A binder for this site has to cover greasy methionine and aromatic side chains while accommodating the charged and polar groups scattered among them. The target is an Activator of Hsp90 ATPase 1 family protein from Alphaproteobacteria, and the binder is a 64-residue helical miniprotein. All structures and outcomes here are computed predictions, not measurements.

Target sequence: MNVPSNYVLSITRTIKAPRPIVWRCWTEPELLKQWFCPKPWSVPEADIDLKAGGRMNIVMAGPDGERVENIGSYLEVTPLERLVFSDAYSEGFMPRPTSFMTGVVELSDDGEDKTRMTWSARHSNEDDVKKHLEMGFEAGWNAAADQLDALAQSLV

Starting binder: DDDDDDDEEEEKKLEKMEAEAEKIAEMLRASASGGSSSSELEALSGWYILAAIMLQVILQKERQ

Predicted complex (target, then binder):
Amino acid sequence: MNVPSNYVLSITRTIKAPRPIVWRCWTEPELLKQWFCPKPWSVPEADIDLKAGGRMNIVMAGPDGERVENIGSYLEVTPLERLVFSDAYSEGFMPRPTSFMTGVVELSDDGEDKTRMTWSARHSNEDDVKKHLEMGFEAGWNAAADQLDALAQSLV
Amino acid sequence: DDDDDDDEEEEKKLEKMEAEAEKIAEMLRASASGGSSSSELEALSGWYILAAIMLQVILQKERQ
């Protein structure tokens, strides 16, 4: 298993929808809830304040009644281009006692009606990136991206 | 022998991660049954818990 020396994992996808649609899927709570977790997991709640230092609080729910609260904050919001968020901070850039990753979403045009999306997890140490890889980063994030692609296409 | 030690270390790491993922899943299910969240569970990042859950989903599909 190859561990990236910069502790960054990423996937790159062509999403069959224009950037404004893909941006909506990432930033509108009612759309994010439809795709963000691979089935059989779901997102019953998404509490989004879309600005630097705004909250990005997502509840993920499992088929056996499992619930996971993902508390975080946006670090950068550049419309239609770039979204950066992290569990290192809660609303107002308040540091949290534990963190795992900074997520980075980068969007560019891939033709008139398609979007190139690079979705990255940035880790601060080798152990965390190894844990993410060993827990199936690529399969999990690609499954979510497949759901994103289907949702985005339905909105064209 | 050195090669065997390296392979054994990788297998032990993977077994530990699988065990950790199963432990986290069990804590989440126990919490869902009306129990309070444990302090151990509350100390973990939600994103790390999600990664563990994804491994459990993958392993469950492989056993079918």
């Amino acid at each position: 298993m190859n561990v990236p020396s910069n502790y960054v994992l990423s996937i790159t996808r062509t999403i069959k929808a224009p950037r404004p649609i893909v941006w909506r899927c990432w930033t509108e709570p009612e759309l994010l809830k439809q795709w963000f977790c691979p089935k059989p997991w779901s997102v019953p709640e998404a509490d989004i304040d879309l600005k630097a230092g705004g909250r990005m609080n997502i509840v993920m729910a499992g088929p056996d009644g499992e619930r996971v609260e993902n508390i975080g904050s946006y670090l950068e919001v550049t419309p239609l281009e770039r979204l950066v968020f992290s569990d290192a901070y809660s609303e107002g850039f308040m540091p949290r006692p534990t963190s795992f990753m900074t997520g980075v979403v980068e969007l560019s045009d891939d033709g008139e009606d398609k979007t190139r999306m690079t979705w990255s997890a940035r880790h601060s140490n080798e152990d965390d990136v190894k844990k993410h890889l060993e827990m199936g980063f690529e399969a999990g994030w690609n499954a979510a991206a497949d759901q994103l692609d289907a949702l985005a296409q339905s909105l064209v | 022998d050195d090669d065997d030690d390296d392979d054994e270390e990788e297998e032990k790491k993977l077994e530990k991660m699988e065990a950790e993922a199963e432990k986290i899943a069990e804590m989440l299910r126990a919490s869902a049954s009306g129990g309070s969240s444990s302090s151990e569970l509350e100390a973990l990042s939600g994103w790390y818990i999600l990664a563990a859950i994804m491994l459990q989903v993958i392993l469950q599909k492989e056993r079918q």

Each mutant is compared with its parent, the best design so far. Mutations are always in the binder.

## Mutant 1: positions 43, 48, 53

This mutant has histidine in place of Ala43, valine in place of Tyr48 and tryptophan in place of Ile53. Ala43 grazes target Thr98, Tyr48 lies against target Phe100, Lys131 and Met135, and Ile53 meets target Trp41.

The modelled interaction gets weaker, so the starting design remains the parent. The mutant cannot be placed reliably, leaving no contacts to explain why.

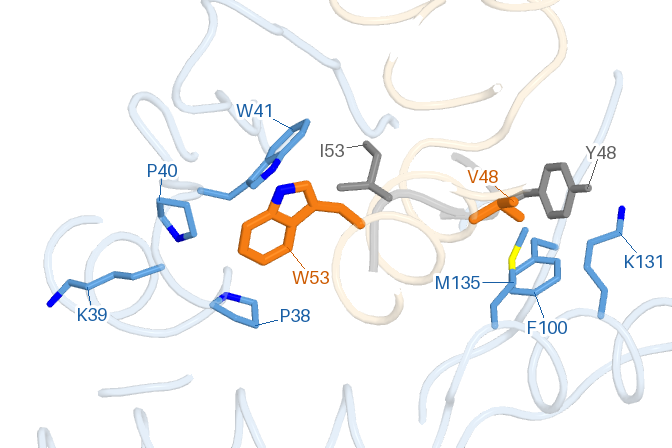
Valine in place of Tyr48 and tryptophan in place of Ile53 near target Trp41, Phe100 and Met135, with old side chains gray, new ones orange and target residues blue. Each close-up shows one of several predicted models, with close polar atoms joined by dashes; the text follows the consensus of the predictions, so the two can differ.

## Mutant 2: positions 47, 48, 54

Next come asparagine in place of Trp47, glutamate in place of Tyr48 and threonine in place of Met54, all in helix 3. Trp47 contacts target Phe36, Asn70, Asp87, Phe100 and Met101, with a backbone hydrogen bond to Asn70. Tyr48 covers target Phe100, Lys131 and Met135, while Met54 touches target Pro38.

The modelled interaction becomes much stronger, making this the parent. Asn47 hydrogen-bonds to target Asn70 and Asp87, Glu48 forms a salt bridge with target Lys131 despite lying near target Asp128, and Thr54 meets target Pro38 and Gly140. Binder Leu28 and Leu50 also reach target Trp41 and Phe36, respectively. Giving polar groups partners probably helps, though no single mutation can take the credit.

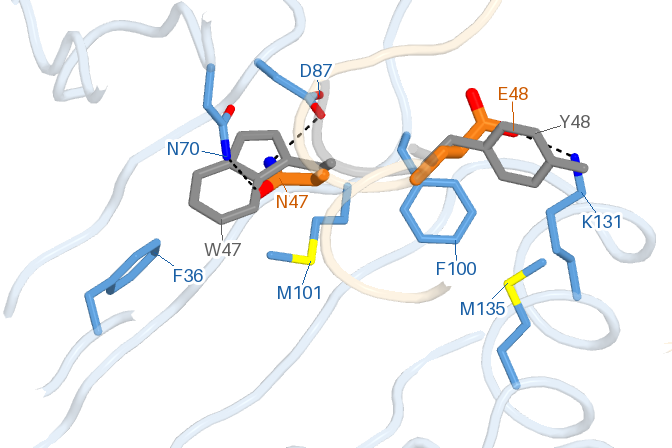
Asparagine in place of Trp47 and glutamate in place of Tyr48 near target Asn70, Asp87 and Lys131.

## Mutant 3: positions 45, 51, 53

The mutations are arginine in place of Ser45, serine in place of Ala51 and phenylalanine in place of Ile53. Loop residue Ser45 hydrogen-bonds to target Asp87, and the other two touch target Met135 and Trp41, respectively.

A far weaker modelled interaction results, with no dependable binding arrangement. Losing the serine's hydrogen bond may contribute.

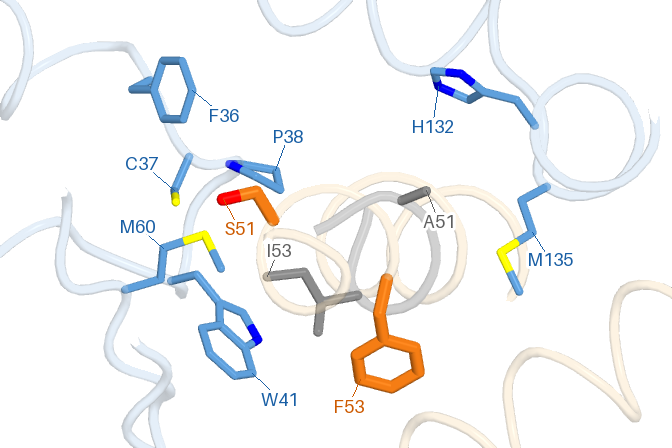
Phenylalanine in place of Ile53 and serine in place of Ala51, overlaid on the parent near target Trp41 and Met135.

## Mutant 4: positions 43, 46, 49

Here we have phenylalanine in place of both Ala43 and Ile49, plus asparagine in place of Gly46. Ala43 brushes target Thr98, Ile49 rests on target Val68, and Gly46 skims target Met60, Val68, Glu69 and Asn70.

The modelled interaction weakens sharply and the binder's position becomes uncertain. There may be little room for a side chain between position 46 and the target's strand.

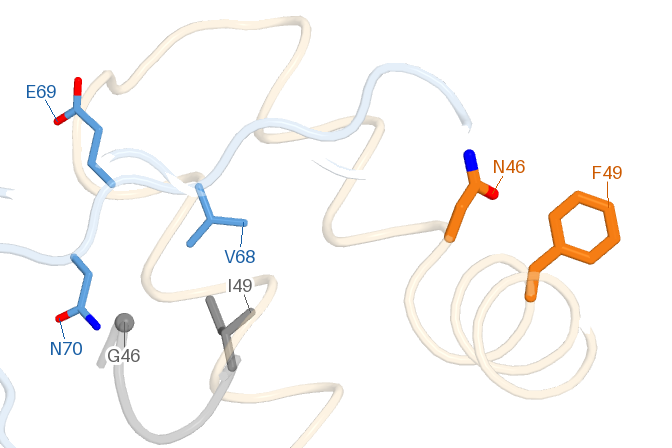
Phenylalanine in place of Ile49 and asparagine in place of Gly46, overlaid on the parent beside target Val68 to Asn70.

## Mutant 5: positions 29, 32, 47

This one carries asparagine in place of Arg29, threonine in place of Ala32 and arginine in place of Asn47. The first two positions, in helix 1, cover target Asp64 to Glu66, while Asn47 bonds to target Asn70 and Asp87.

The modelled interaction is much weaker, and no convincing complex emerges. Arginine could complement the aspartate's charge but may be too long for this spot.

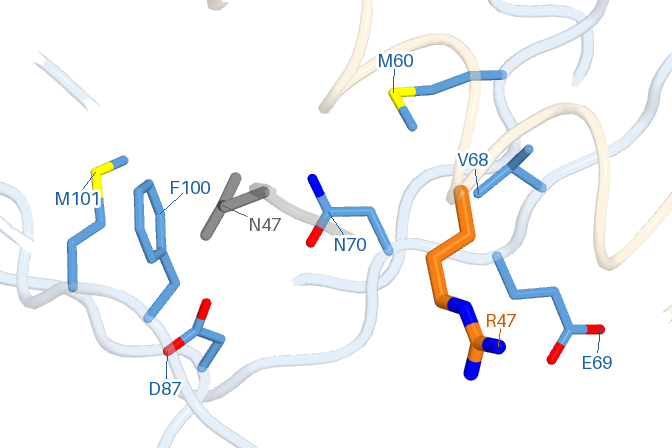
Arginine in place of Asn47, overlaid on the parent near target Asn70 and Asp87.

## Mutant 6: positions 29, 32, 53

Asparagine in place of Arg29 now accompanies leucine in place of Ala32 and valine in place of Ile53. Arg29 touches target Asp64 and Glu66, Ala32 target Gly65, and Ile53 target Trp41.

Together they greatly weaken the modelled interaction, leaving its geometry unresolved. Lost positive charge beside the acidic patch is one possible cause.

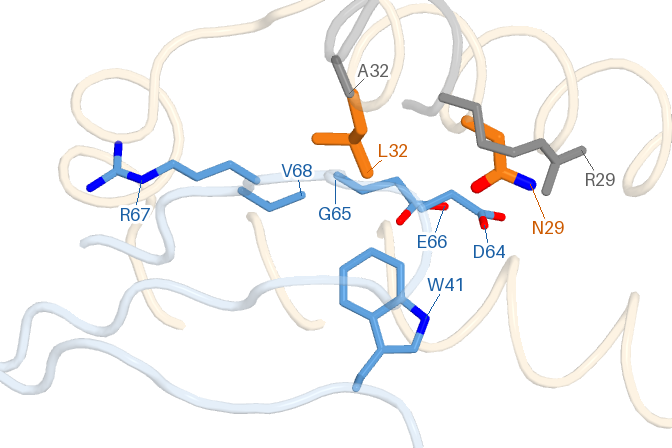
Leucine in place of Ala32 and asparagine in place of Arg29, overlaid on the parent near target Asp64 to Glu66.

## Mutant 7: positions 46, 48, 51

Helix 3 receives lysine in place of Gly46, glutamine in place of Glu48 and valine in place of Ala51. These positions respectively skim the target's strand, pair with its Lys131 and touch its Met135.

The modelled interaction loses much of its strength and has no settled geometry. Crowding at the strand and removal of the salt bridge are both plausible reasons.

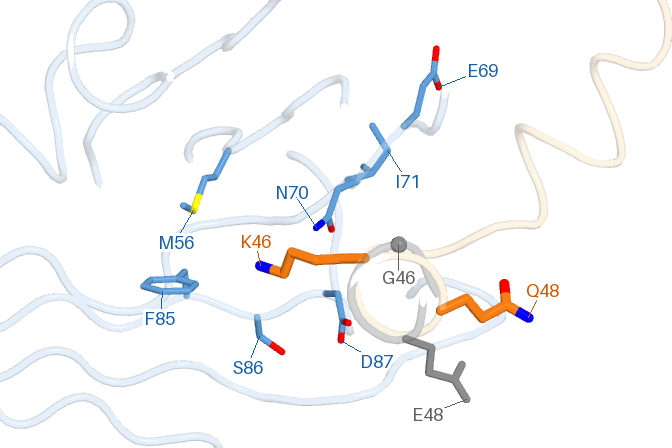
Lysine in place of Gly46 and glutamine in place of Glu48, overlaid on the parent near target Glu69, Asn70 and Asp87.

## Mutant 8: positions 17, 29, 42

Consider glutamate in place of Met17, methionine in place of Arg29 and tyrosine in place of Glu42. Met17 lies on target Glu134 and Met135, Arg29 lies on target Asp64 and Glu66, and Glu42 in helix 2 grazes target Thr98.

The modelled interaction comes out far weaker, without a trustworthy placement. Charge could be responsible, since one acidic patch gains an acidic neighbour and another loses a basic one.

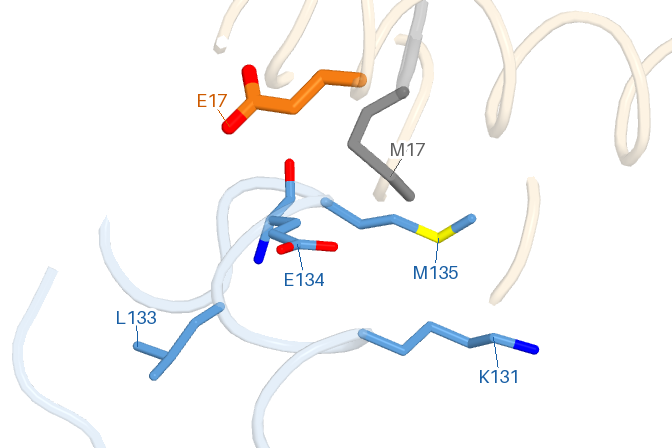
Glutamate in place of Met17, overlaid on the parent near target Glu134 and Met135.

## Mutant 9: positions 46, 51, 58

This mutant combines serine in place of Gly46, tyrosine in place of Ala51 and arginine in place of Ile58. The original residues face the target's strand, its Met135 and its Ala139, respectively.

The modelled interaction weakens greatly, and the contacts cannot be read reliably. Even serine may crowd position 46, although the bulky tyrosine is another suspect.

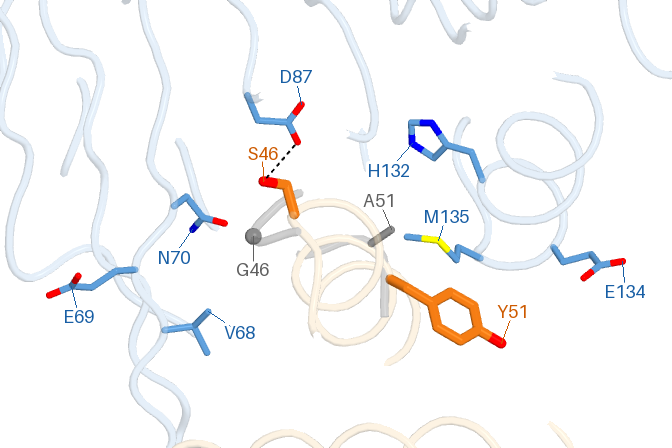
Serine in place of Gly46 and tyrosine in place of Ala51 near target Asn70, His132 and Met135.

## Mutant 10: positions 25, 29, 43

The mutations are valine in place of Ala25, lysine in place of Arg29 and arginine in place of Ala43. Ala25 has no consistent partner, Arg29 contacts target Asp64 and Glu66, and Ala43 brushes target Thr98.

The modelled interaction gets stronger, and all three carry forward. Lys29 forms a salt bridge with target Asp64, a plausible source of the gain, since Val25 and Arg43 only graze target Glu66 and Thr98. Binder Glu48 loses its packing against target Lys131 but keeps the salt bridge.

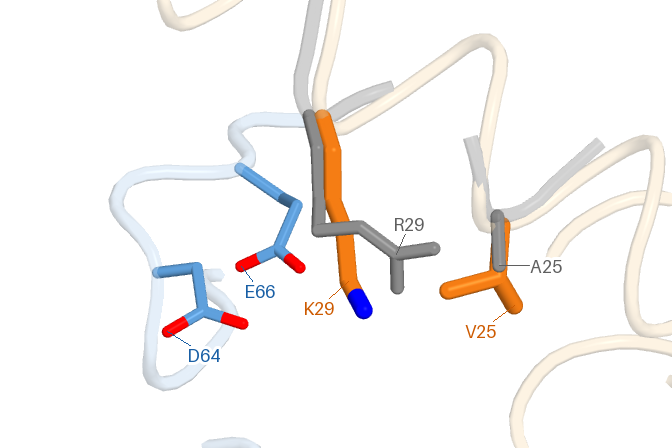
Lysine in place of Arg29 and valine in place of Ala25 beside target Asp64 and Glu66.

## Mutant 11: positions 50, 53, 61

Valine goes in place of both Leu50 and Ile53, and leucine in place of Lys61. Leu50 sits against target Phe36 and Met60, Ile53 meets target Trp41, and Lys61 just reaches target Lys39.

The result is a much weaker modelled interaction. Val53 still touches target Trp41, but Val50 loses target Phe36, Leu61 has no lasting contact, and binder Thr54 loses target Pro38. The shorter side chains probably underfill this hydrophobic patch.

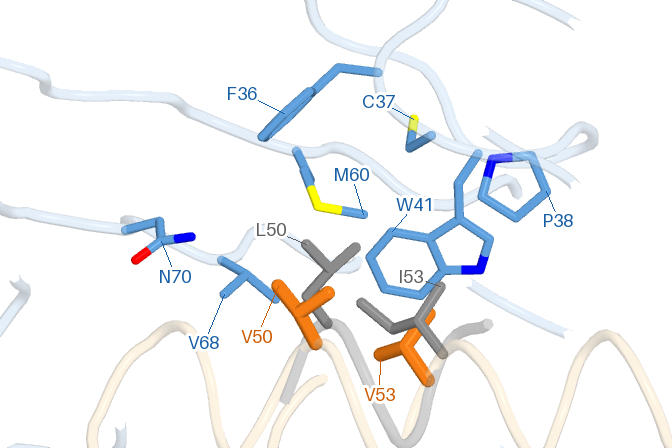
Valine in place of Leu50 and Ile53 near target Phe36, Trp41 and Met60.

## Mutant 12: positions 46, 48, 55

Next are leucine in place of Gly46, valine in place of Glu48 and lysine in place of Leu55. Gly46 skims the target's strand, Glu48 engages target Phe100 and Lys131, and Leu55 touches target Met135.

The modelled interaction is far weaker, with no clear docking position. Crowding, a lost salt bridge and new charge beside methionine could each contribute.

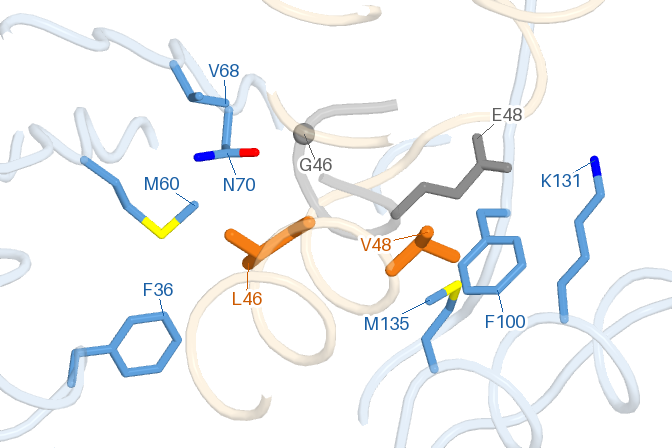
Leucine in place of Gly46 and valine in place of Glu48 near target Asn70, Phe100 and Lys131.

## Mutant 13: positions 44, 52, 58

This one has methionine in place of Leu44, tyrosine in place of Ala52 and aspartate in place of Ile58. Loop residue Leu44 brushes target Thr98 and Lys131, Ala52 touches target Met135, and Ile58 touches target Ala139.

A stronger modelled interaction makes this the new parent. Tyr52 lies against target Met135, Met44 grazes target Thr98, and Asp58 has no regular partner. Binder Ser45 and Val57 gain packing against target Asp87 and Pro40, respectively, and Glu48 is no longer close to target Asp128, though Thr54 loses target Pro38. Aromatic rings pair well with methionine, so the tyrosine may help, as may reduced charge repulsion.

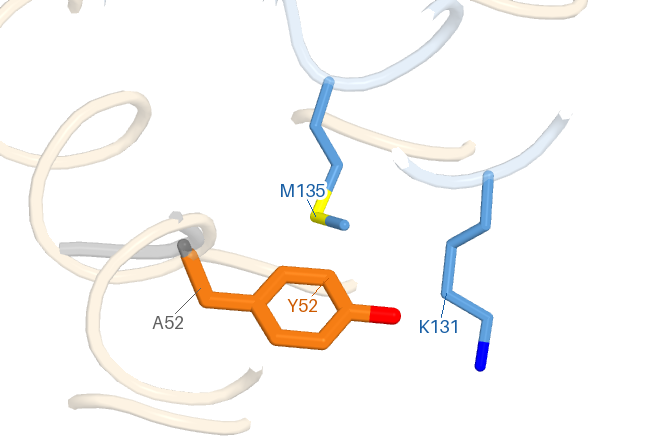
Tyrosine in place of Ala52 near target Lys131 and Met135.

## Mutant 14: positions 29, 46, 47

Here asparagine is in place of Lys29, histidine in place of Gly46 and arginine in place of Asn47. Lys29 pairs with target Asp64, Gly46 borders the target's strand, and Asn47 bonds to target Asn70 and Asp87.

The modelled interaction weakens severely and yields no credible arrangement, perhaps because two polar anchors change at once.

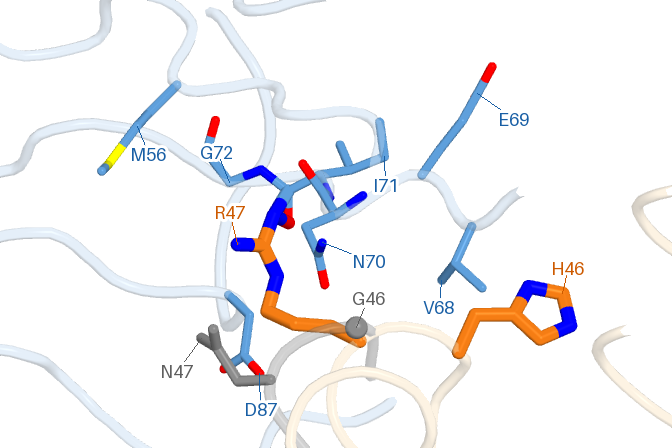
Arginine in place of Asn47 and histidine in place of Gly46 near target Asn70 and Asp87.

## Mutant 15: positions 13, 49, 51

The mutations are threonine in place of Lys13, leucine in place of Ile49 and glutamate in place of Ala51. The old residues touch target Glu134, Val68 and Met135, respectively.

The modelled interaction is essentially unchanged, and the parent stays. All three contacts survive, and Glu51 adds hydrogen bonds to target His132 and Trp141. The cost of stripping water from its carboxylate may offset those bonds.

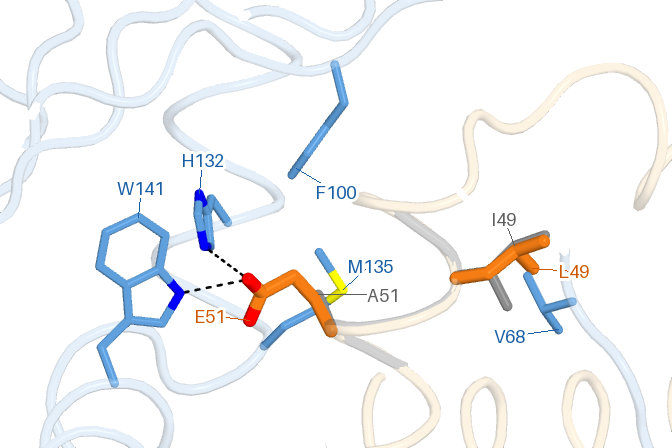
Glutamate in place of Ala51 and leucine in place of Ile49 near target Val68, His132 and Trp141.

## Mutant 16: positions 10, 46, 47

Now take leucine in place of Glu10, tyrosine in place of Gly46 and glutamine in place of Asn47. Glu10 hydrogen-bonds to the backbone of target Met1, Gly46 skims the target's strand, and Asn47 links target Asn70 and Asp87.

The modelled interaction gets much weaker, with the binder's location in doubt. Glutamine retains an amide, but possible crowding by the tyrosine prevents judging it separately.

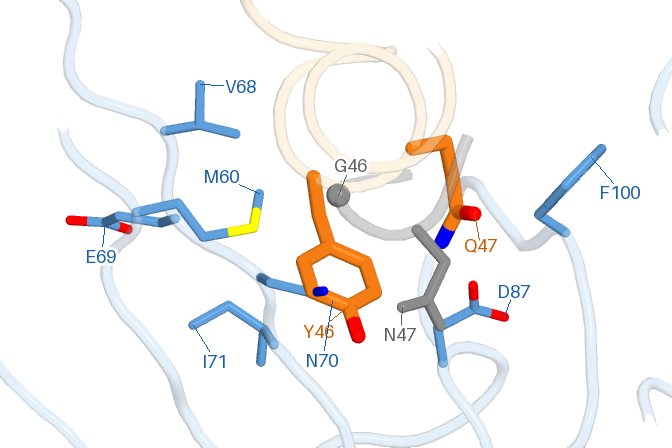
Glutamine in place of Asn47 and tyrosine in place of Gly46, overlaid on the parent near target Asn70 and Asp87.

## Mutant 17: positions 50, 55, 61

This mutant puts isoleucine in place of Leu50, lysine in place of Leu55 and threonine in place of Lys61. Leu50 contacts target Phe36 and Met60, while the others lightly touch target Met135 and Lys39, respectively.

A large weakening of the modelled interaction follows, without a well-defined complex. Isoleucine branches nearer the backbone, like valine, and may fit poorly, but Lys55 could equally be responsible.

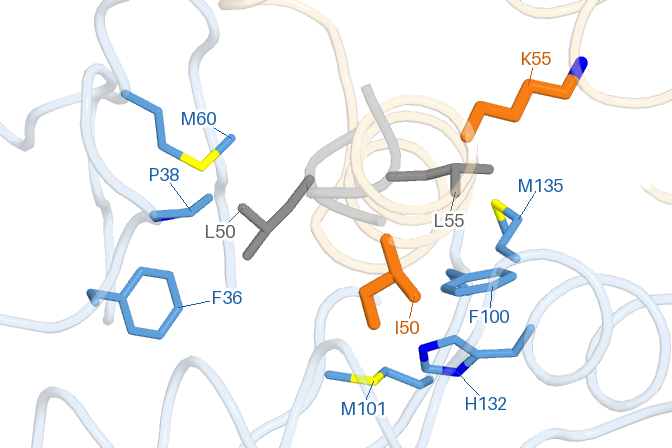
Isoleucine in place of Leu50 and lysine in place of Leu55, overlaid on the parent near target Phe36, Met60 and Met135.

## Mutant 18: positions 10, 28, 29

Helix 1 receives leucine in place of Glu10, alanine in place of Leu28 and arginine in place of Lys29. Glu10 bonds to target Met1, Leu28 covers target Glu66 and Val68, and Lys29 pairs with target Asp64.

The modelled interaction is much weaker and its geometry unreliable. Earlier parents accommodate Arg29, so the other two mutations seem likelier causes.

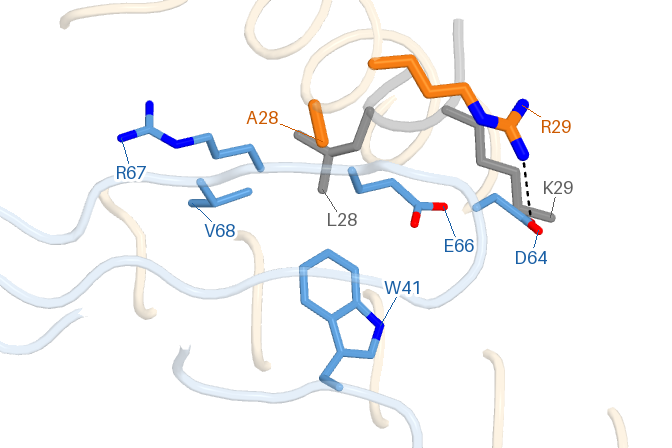
Alanine in place of Leu28 and arginine in place of Lys29, overlaid on the parent near target Asp64, Glu66 and Val68.

## What the target wants

Mutant 13 is the best design overall, with a confidently predicted interface and a far stronger modelled interaction than the starting binder. It combines the mutations of mutants 2, 10 and 13.

Final binder: DDDDDDDEEEEKKLEKMEAEAEKIVEMLKASASGGSSSSELERMSGNEILAYITLQVDLQKERQ

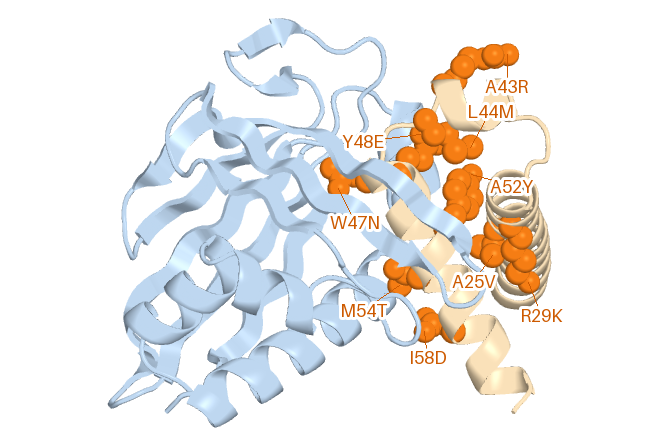
The final complex, with the target pale blue, the binder pale orange and side chains that differ from the start as orange spheres.

The predictions favor compact polar residues around the start of helix 3: Ser45 for target Asp87, and Asn47 for target Asn70 and Asp87. They also favor complementary charges, with Glu48 facing target Lys131 and Lys29 facing target Asp64.

Around these, they favor hydrophobic coverage: Leu28 and Ile49 on target Val68, Leu50 on target Phe36 and Met60, Ile53 on target Trp41, and Met17 and Tyr52 on target Met135. There is some latitude, since leucine at binder position 49, glutamate at 51 and aspartate at 58 are all accommodated.

The predictions argue against adding a side chain at Gly46, lengthening Asn47, replacing Leu50 or Ile53, or putting lysine at binder position 55. Every mutant with one of these features has a weaker modelled interaction, although each carries other mutations too, so the individual rules remain inferences.